Engineer: The target is a plasmid stabilization system protein from Gracilinema caldarium, with the sequence: MNRDIVWSLDASDEFVEIILYITEHSGNNVARTIYEKIIKKIENLVDFPAIGRKVPELESVGNTEYYEIIESPWRIIYRYTENEVYIVSIIDGRRNIEEILYKKIIKGKIW

The starting nanobody, numbered sequentially and not by an antibody scheme, is: DVQLVESGGGLVHPGGSLRLSCAASGRTDGIFTMGWFRQAPGKDREFVAAIFWRGSSKYYADSVQGRFTISRDNDKNSVYLQMNSLKPEDTAVYYCAARDLSNPRPYPDGFAYWGRGTQVTVSS

The two are predicted to dock like this:
């Protein structure tokens, strides 16, 4: 087994809120499609964890440990080791990402 | 409706291991997450671990990270919890639970379906 994919509790809650919102506004079929797209994109990180880019908003303050992949409009923020991909957050990229990431740094969710 | 049946509970000494199983039946096509909660006597039910119904994505409570492993067998519609290095504080009734896309109403934790539970006792 290559890498496990483990989500933070924040990321799992964020993902559930996204899927519930889509279900409410667009229906179950659309929500399932988006759920599967996001999960499939994250699964590619098992074999290709470096495929994402450094998170620009974190890199600008010296944090180079976090990467992102995108399933528009959502940015999926992660880090990885030899044995694990750790999903830190899933954020709507149309929001103020710097403010959201700053709050996570203050709370110790990102270093 | 989704029905969840747990098995594999029992008595084990500290440091021991147990493997819990949860079989899902019924209308499972709407499930997107399955997992485990536990409740010790006199305490609130607490989250243990969950796995997304597609892929291999999983998440854990801090108290079990590194000791417990959740896994899934799609062919059997089943989820497993491998519990290693068990401690007396792991003693609880363990419940299987599922989140559903077809009825997206908010709940605490968002899990709509629950099994009856299986007792795990860690004692010398």
């Amino acid at each position: 087994m290559n890498r496990d994919i483990v989500w933070s509790l924040d990321a799992s809650d964020e993902f559930v809120e996204i899927i519930l919102y889509i279900t409410e506004h667009s229906g179950n079929n659309v929500a399932r499609t988006i759920y599967e797209k996001i999960i499939k994109k994250i699964e590619n990180l098992v074999d290709f964890p470096a495929i994402g880019r450094k998170v620009p908003e974190l890199e600008s303050v010296g944090n180079t440990e976090y990467y992102e992949i995108i399933e528009s409009p959502w940015r999926i923020i992660y880090r990885y080791t030899e044995n694990e991909v750790y999903i830190v957050s899933i954020i709507d990229g149309r929001r103020n990402i710097e403010e959201i990431l700053y709050k996570k740094i203050i709370k110790g969710k990102i270093w | 409706d989704v029905q969840l049946v747990e098995s594999g509970g029992g008595l084990v000494h500290p440091g021991g291991s147990l493997r819990l199983s949860c079989a899902a039946s019924g209308r499972t096509d709407g499930i997107f997450t399955m997992g485990w909660f536990r409740q010790a006597p006199g305490k609130d039910r607490e989250f243990v671990a969950a796995i997304f119904w597609r892929g291999s994505s999983k998440y854990y409570a801090d108290s079990v990270q590194g000791r417990f492993t959740i896994s899934r067998d799609n062919d059997k519609n089943s989820v497993y919890l491998q519990m290693n290095s068990l401690k007396p504080e792991d003693t609880a009734v363990y419940y299987c639970a599922a989140r559903d896309l077809s009825n997206p109403r908010p709940y605490p934790d968002g899990f709509a379906y629950w099994g009856r539970g299986t007792q795990v006792t860690v004692s010398s």

Analyst: Every structure and change in binding we discuss is computed, not measured.

Engineer: The first trial changes the binder's serine 57 to threonine and tyrosine 59 to isoleucine, in CDR2. Both originals touch the target's Trp7, Ser57 with a hydrogen bond, and Tyr59 also meets its Leu9 and Ser12. What happens to binding?

Analyst: It probably deteriorates sharply, and no reliable complex emerges. Both replacements branch close to the backbone and might crowd Trp7, but their effects can't be separated.

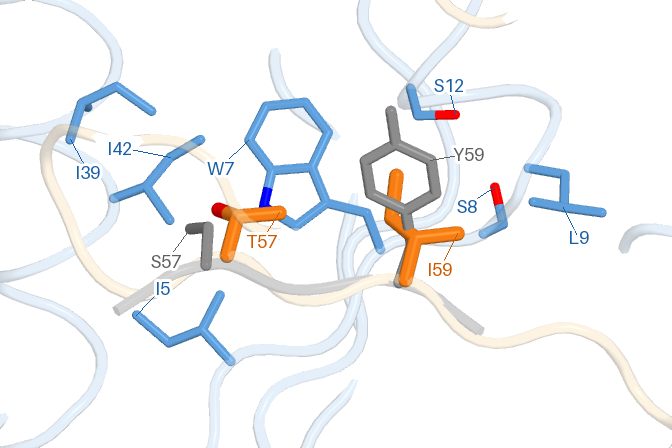
Serine 57 to threonine and tyrosine 59 to isoleucine, overlaid on the earlier pose near Trp7, Leu9 and Ser12, with old side chains gray, new ones orange and target residues blue. Throughout, dashed lines are the polar contacts of just the one model drawn; the text follows the consensus of the predictions, so the two can differ.

Engineer: Is the binder improved by tyrosine 59 to lysine with arginine 99 to methionine? Arg99, in CDR3, rests against the target's Val16.

Analyst: It appears not; predicted binding is far worse, with no dependable pose. A charge may sit badly beside the target's Trp7 and Leu9, though losing the arginine could also matter.

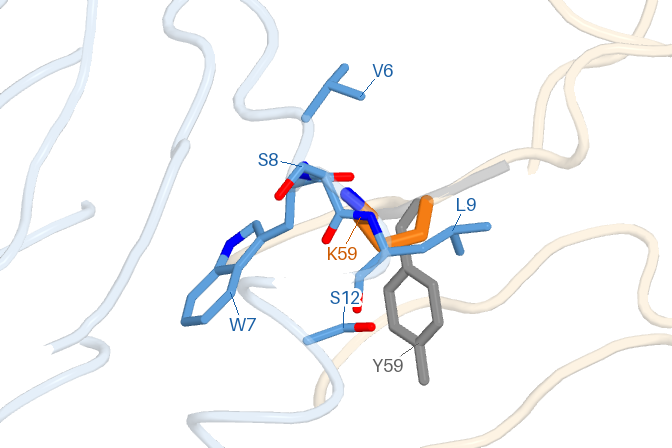
Tyrosine 59 to lysine, overlaid on the earlier pose near the target's Trp7, Leu9 and Ser12.

Engineer: Evaluate phenylalanine 52 to proline with arginine 54 to leucine, in CDR2. Phe52 nestles among the target's Trp7, Phe15 and Ile39. Arg54 contacts its Tyr35 and forms a salt bridge with its Glu36.

Analyst: Predicted affinity decreases greatly, and the binder's placement becomes uncertain. Proline removes a ring from a hydrophobic patch and constrains the backbone, making it my main suspect.

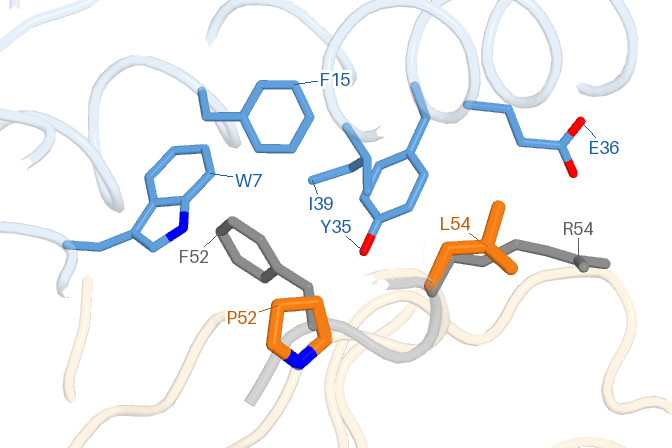
Phenylalanine 52 to proline and arginine 54 to leucine, beside the target's Trp7, Phe15, Tyr35 and Glu36.

Engineer: Is binding lost with phenylalanine 52 to glycine and serine 56 to glutamate? Ser56 hydrogen bonds to the target's Glu43.

Analyst: Yes, predicted binding declines steeply, without a credible complex. Glycine would leave the hydrophobic patch uncovered, while glutamate would face another acid. Either could be responsible.

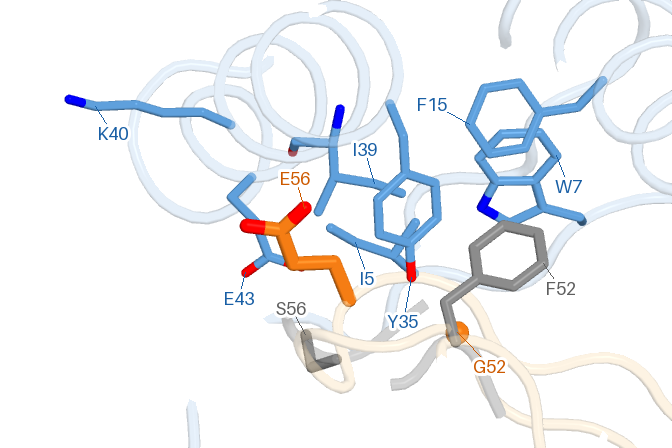
Phenylalanine 52 to glycine and serine 56 to glutamate, overlaid on the earlier pose near the target's Trp7, Phe15 and Glu43.

Engineer: Would tyrosine 59 to valine with tyrosine 107 to phenylalanine be a step backward? Tyr59 has the contacts we discussed, while Tyr107, in CDR3, has no consistent partner.

Analyst: No, a predicted step forward, and this becomes the working design. Val59 keeps the target's Leu9 and Ser12 but releases Trp7. Phe107 meets its Ser12 and makes a backbone hydrogen bond with its Asp13. The binder's Lys58 gains a salt bridge to target Asp4, while its Phe32 leaves target Val16. Shedding a hydroxyl may let the CDR3 ring settle against the helix, although neither edit is tested alone.

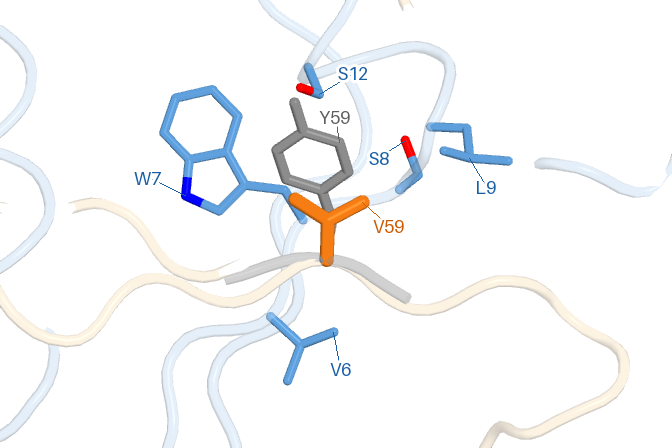
Tyrosine 59 to valine, beside the target's Trp7, Leu9 and Ser12.

Engineer: Besides that salt bridge, Lys58 in CDR2 pairs its backbone with those of the target's Ile5 and Trp7. What happens with lysine 58 to tryptophan?

Analyst: Binding probably deteriorates badly; no convincing pose remains. Tryptophan can't pair with an acid, and its bulk may disturb the alignment of the two strands.

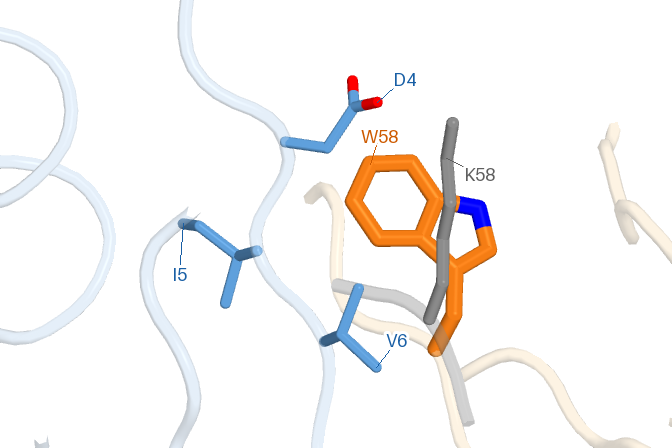
Lysine 58 to tryptophan, beside the target's Asp4, Ile5 and Val6.

Engineer: Is the binder improved by phenylalanine 52 to arginine with valine 59 to tyrosine? Phe52 still covers the target's Trp7, Phe15 and Ile39, and Val59 its Leu9 and Ser12.

Analyst: It appears not; predicted binding worsens greatly and the docking is unreliable. The starting design accommodates Tyr59, so burying arginine's charge among hydrophobic residues seems the likelier problem.

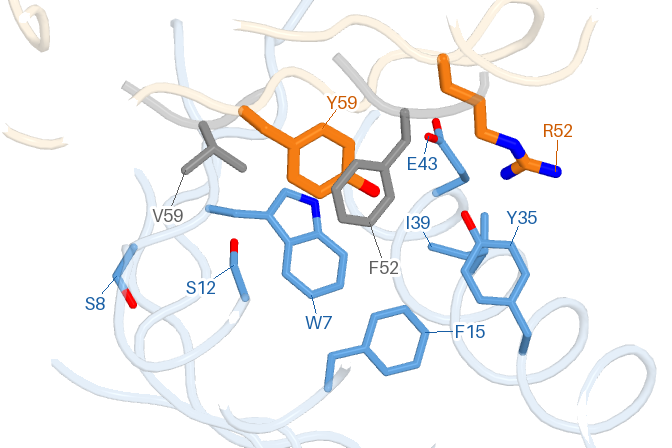
Phenylalanine 52 to arginine and valine 59 to tyrosine, near the target's Trp7, Ser12, Phe15 and Ile39.

Engineer: Evaluate serine 57 to aspartate. The serine lies against the target's Trp7 and hydrogen bonds to it.

Analyst: Predicted affinity decreases. Asp57 preserves both interactions and adds the target's Ile5, but it comes close to its Glu43. Repulsion between the acids plausibly outweighs the extra packing.

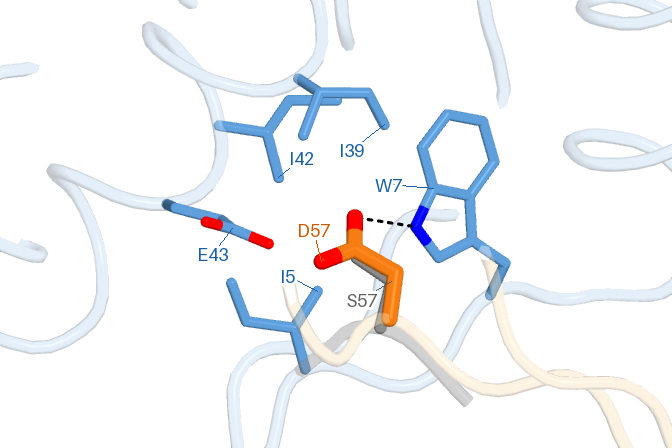
Serine 57 to aspartate, near the target's Ile5, Trp7 and Glu43.

Engineer: Is binding lost with serine 56 to threonine and serine 57 to glutamine? Ser56 has a backbone hydrogen bond with the target's Glu43, and Ser57 holds its Trp7.

Analyst: No, the prediction is a gain, and both edits enter the working design. Thr56 only grazes the target. Gln57 keeps the Trp7 hydrogen bond, adds one to the backbone of target Ile39, and lies along Ile5, Ile39 and Ile42. Its length and neutral amide seem to suit that spot, though the threonine may contribute. The binder's Val59 and Pro106 pick up target Trp7 and Leu20 respectively, while its Phe107 loses the bond to Asp13.

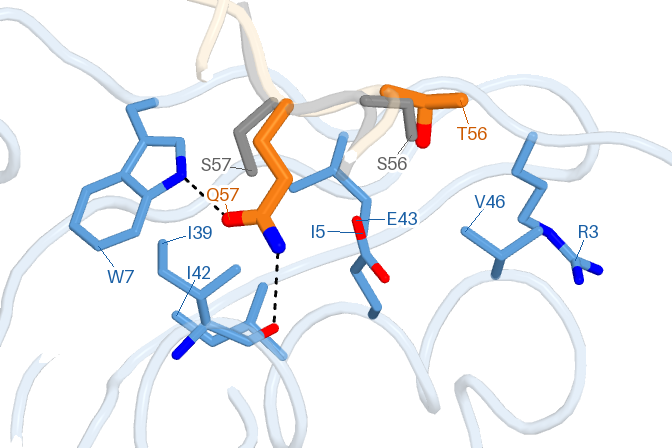
Serine 56 to threonine and serine 57 to glutamine, near the target's Ile5, Trp7, Ile39, Ile42 and Glu43.

Engineer: Would phenylalanine 52 to tyrosine, arginine 54 to lysine and glutamine 57 to serine be a step backward? Phe52 now touches the target's Trp7 and Ile39, Arg54 just brushes its Glu36 and Glu43, and Gln57 sits as described.

Analyst: Yes, predicted binding worsens. Tyr52 adds the target's Phe15 and Tyr35 and hydrogen bonds to its Ser12. Lys54 engages Tyr35 too, while Ser57 keeps only Trp7. Lost isoleucine packing or a partly buried hydroxyl could be the cost, but the contacts don't settle it.

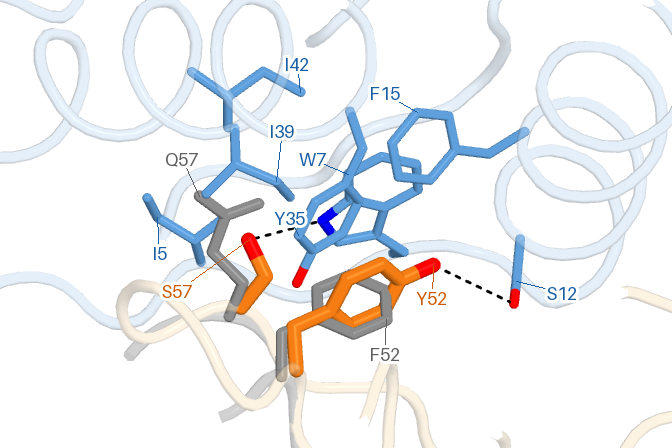
Phenylalanine 52 to tyrosine and glutamine 57 to serine, near the target's Trp7, Ser12, Phe15 and Ile39.

Engineer: What happens with phenylalanine 52 to arginine, proline 104 to alanine and arginine 105 to glutamine? In CDR3, Pro104 leans on the target's Leu20 and Thr23, and Arg105 skims its Val16 and Leu20.

Analyst: Binding probably deteriorates severely, with no trustworthy placement. Arg52 again accompanies a collapse, which suggests the patch resists charge, though removing the proline could also loosen CDR3.

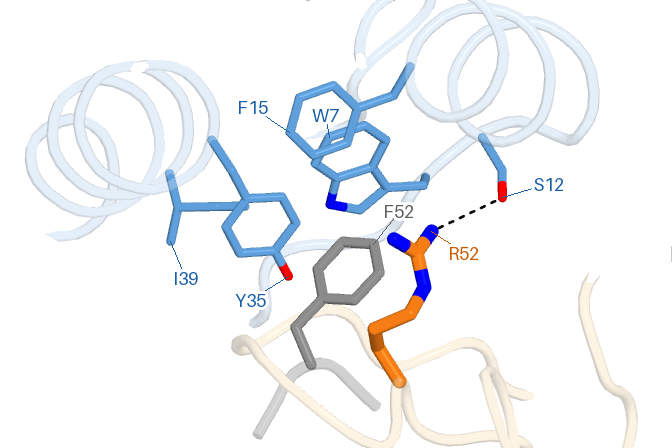
Phenylalanine 52 to arginine, among the target's Trp7, Phe15, Tyr35 and Ile39.

Engineer: Is the binder improved by aspartate 29 to glutamate, arginine 54 to leucine and proline 106 to serine? Asp29, in CDR1, currently has no lasting contact, Arg54 is marginal, and Pro106 touches the target's Leu20.

Analyst: It appears so, and the working design takes all three. Glu29 makes a backbone hydrogen bond with the target's Arg32. Leu54 makes one with its Tyr35 and lies against Tyr35 and Glu36, while Ser106 loses contact. The binder's Phe32 gains target Ile19, its Trp53 bonds to Tyr35, and its Lys58 loses the salt bridge. A closer fit along the helix may explain the gain. Leu54 is evidently tolerated, pointing to Pro52 in their earlier pairing.

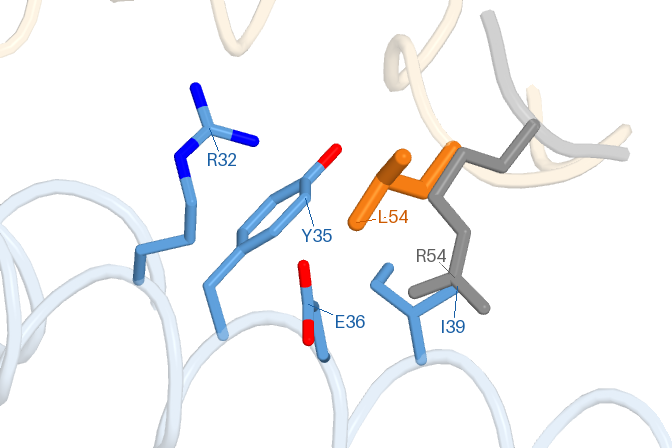
Arginine 54 to leucine, beside the target's Tyr35 and Glu36.

Engineer: Evaluate glycine 30 to aspartate with isoleucine 31 to proline, in CDR1. Gly30 hardly reaches the target's Arg32, and Ile31 has no regular partner.

Analyst: Predicted affinity decreases dramatically, leaving no well-defined complex. Direct contacts don't explain it. Removing glycine and adding proline both restrict the backbone, and might misplace the binder's neighboring Phe32.

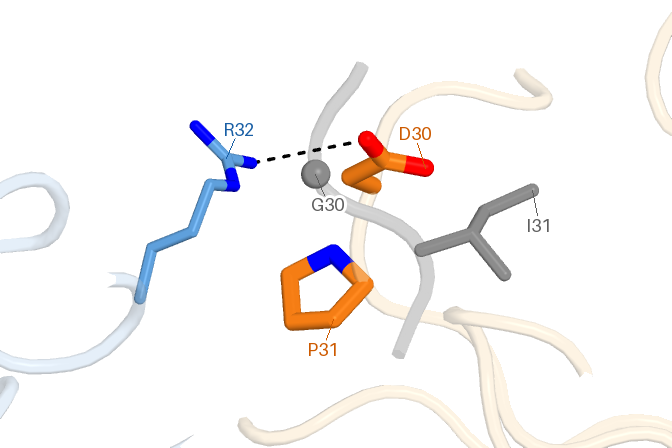
Glycine 30 to aspartate and isoleucine 31 to proline, near the target's Arg32.

Engineer: Is binding lost with glutamine 57 to serine and serine 102 to aspartate? Gln57 still spans the target's Trp7 and nearby isoleucines, while Ser102, in CDR3, grazes its Asn28.

Analyst: No, it's predicted to be roughly preserved, and the working design stays unchanged. Ser57 gives up the isoleucines, but Asp102 hydrogen bonds to Asn28, and the binder's Thr56 settles against target Glu43. The gains may offset the loss, or the glutamine may matter less than its contacts suggest.

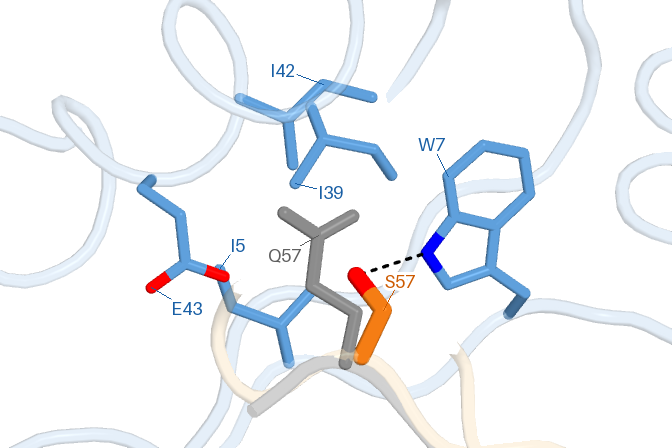
Glutamine 57 to serine, near the target's Ile5, Trp7, Ile39 and Ile42.

Engineer: Would phenylalanine 32 to leucine with phenylalanine 52 to tyrosine be a step backward? Phe32 touches the target's Ile19 and Tyr35, with a backbone hydrogen bond to the latter. Phe52 contacts its Trp7, Phe15, Tyr35 and Ile39.

Analyst: Yes, predicted binding worsens drastically and the pose is unresolved. Tyr52 allowed a pose earlier, so losing the ring at 32 may be the larger cost, or the two edits may compound.

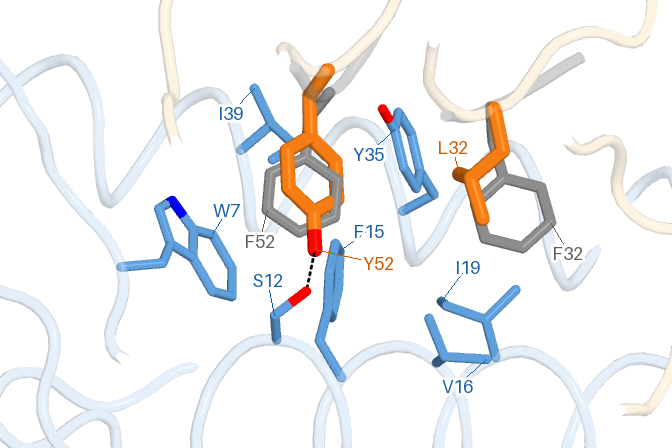
Phenylalanine 32 to leucine and phenylalanine 52 to tyrosine, near the target's Trp7, Phe15, Ile19 and Tyr35.

Engineer: What happens with threonine 56 to valine and lysine 58 to arginine? Thr56 now hydrogen bonds to the target's Glu43, and Lys58 maintains the backbone pairing.

Analyst: Binding probably stays level, so neither edit is kept. Val56 loses those hydrogen bonds, while Arg58 retains the pairing and forms a salt bridge with target Asp4. One polar interaction may be replacing another.

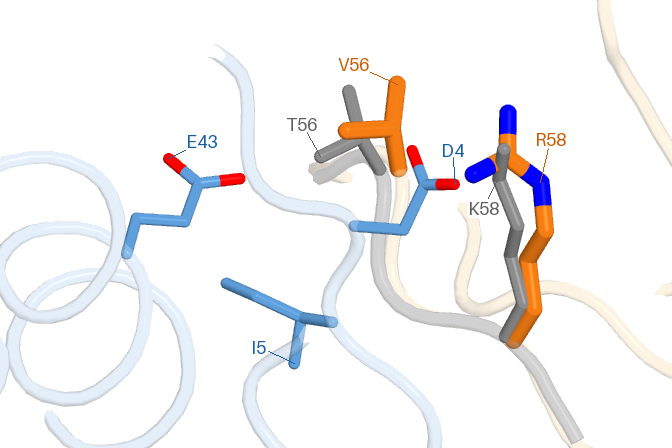
Threonine 56 to valine and lysine 58 to arginine, near the target's Asp4, Ile5 and Glu43.

Engineer: Is the binder improved by proline 108 to leucine? This CDR3 proline makes no stable contact with the target.

Analyst: It appears so, and the edit joins the working design. Leu108 reaches the target's Leu9, probably burying more hydrophobic surface. The binder's Phe32 gains target Phe15, its Leu101 gains Ile19, and its Lys58 recovers the Asp4 salt bridge, while its Val59 leaves Ser12.

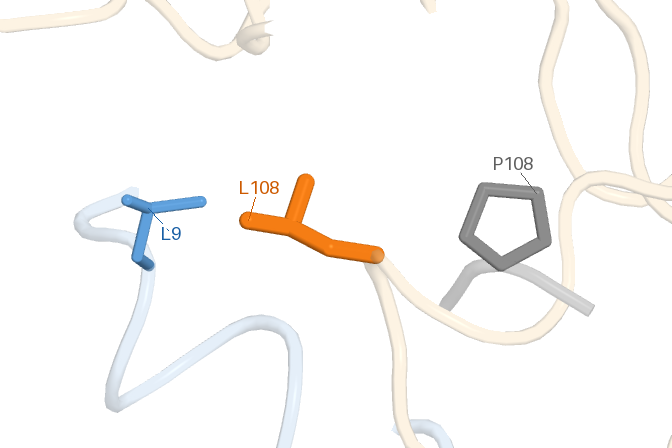
Proline 108 to leucine beside the target's Leu9, with the earlier binder overlaid on the new pose.

Engineer: Which design is best overall?

Analyst: That one, which is predicted to bind far better than the start, with a confidently modelled interface. Its sequence is: DVQLVESGGGLVHPGGSLRLSCAASGRTEGIFTMGWFRQAPGKDREFVAAIFWLGTQKVYADSVQGRFTISRDNDKNSVYLQMNSLKPEDTAVYYCAARDLSNPRSFLDGFAYWGRGTQVTVSS

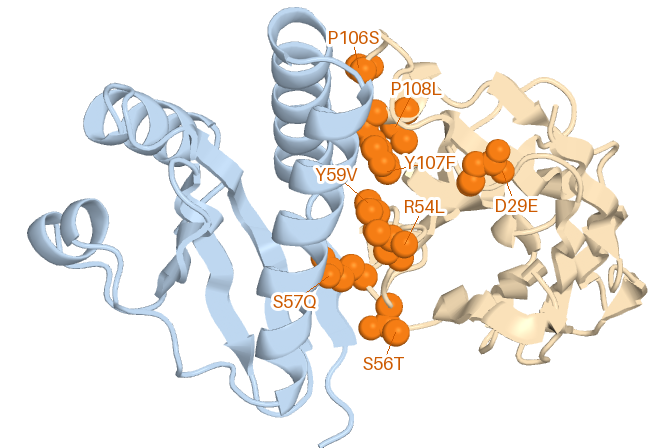
The final complex, with the target pale blue, the binder pale orange and side chains that differ from the start as orange spheres.

Engineer: What does this target want from a binder?

Analyst: The predictions favor a hydrophobic center, with the binder's Phe52 against target Trp7, Phe15 and Ile39, and its Phe32 against Phe15, Val16, Ile19 and Tyr35. Every variant replacing either ring fares worse, though always alongside other edits. Around them, the binder's Leu54 and Leu101 flank target Tyr35, while its framework Phe47 joins Val59, Phe107 and Leu108 around target Leu9. Of the adopted edits, only Leu108 shows its benefit in isolation.

In CDR2, they favor backbone pairing with the target's Ile5 and Trp7, with lysine or arginine at binder position 58 facing Asp4. A neutral hydrogen-bonding residue suits 57, where glutamine reaches furthest, and a small hydroxyl at 56 can engage target Glu43.

They argue against acids near the target's Glu43, tryptophan at binder position 58, and charge, glycine or proline at 52. More tentatively, they disfavor restricting the CDR1 backbone at 30 and 31.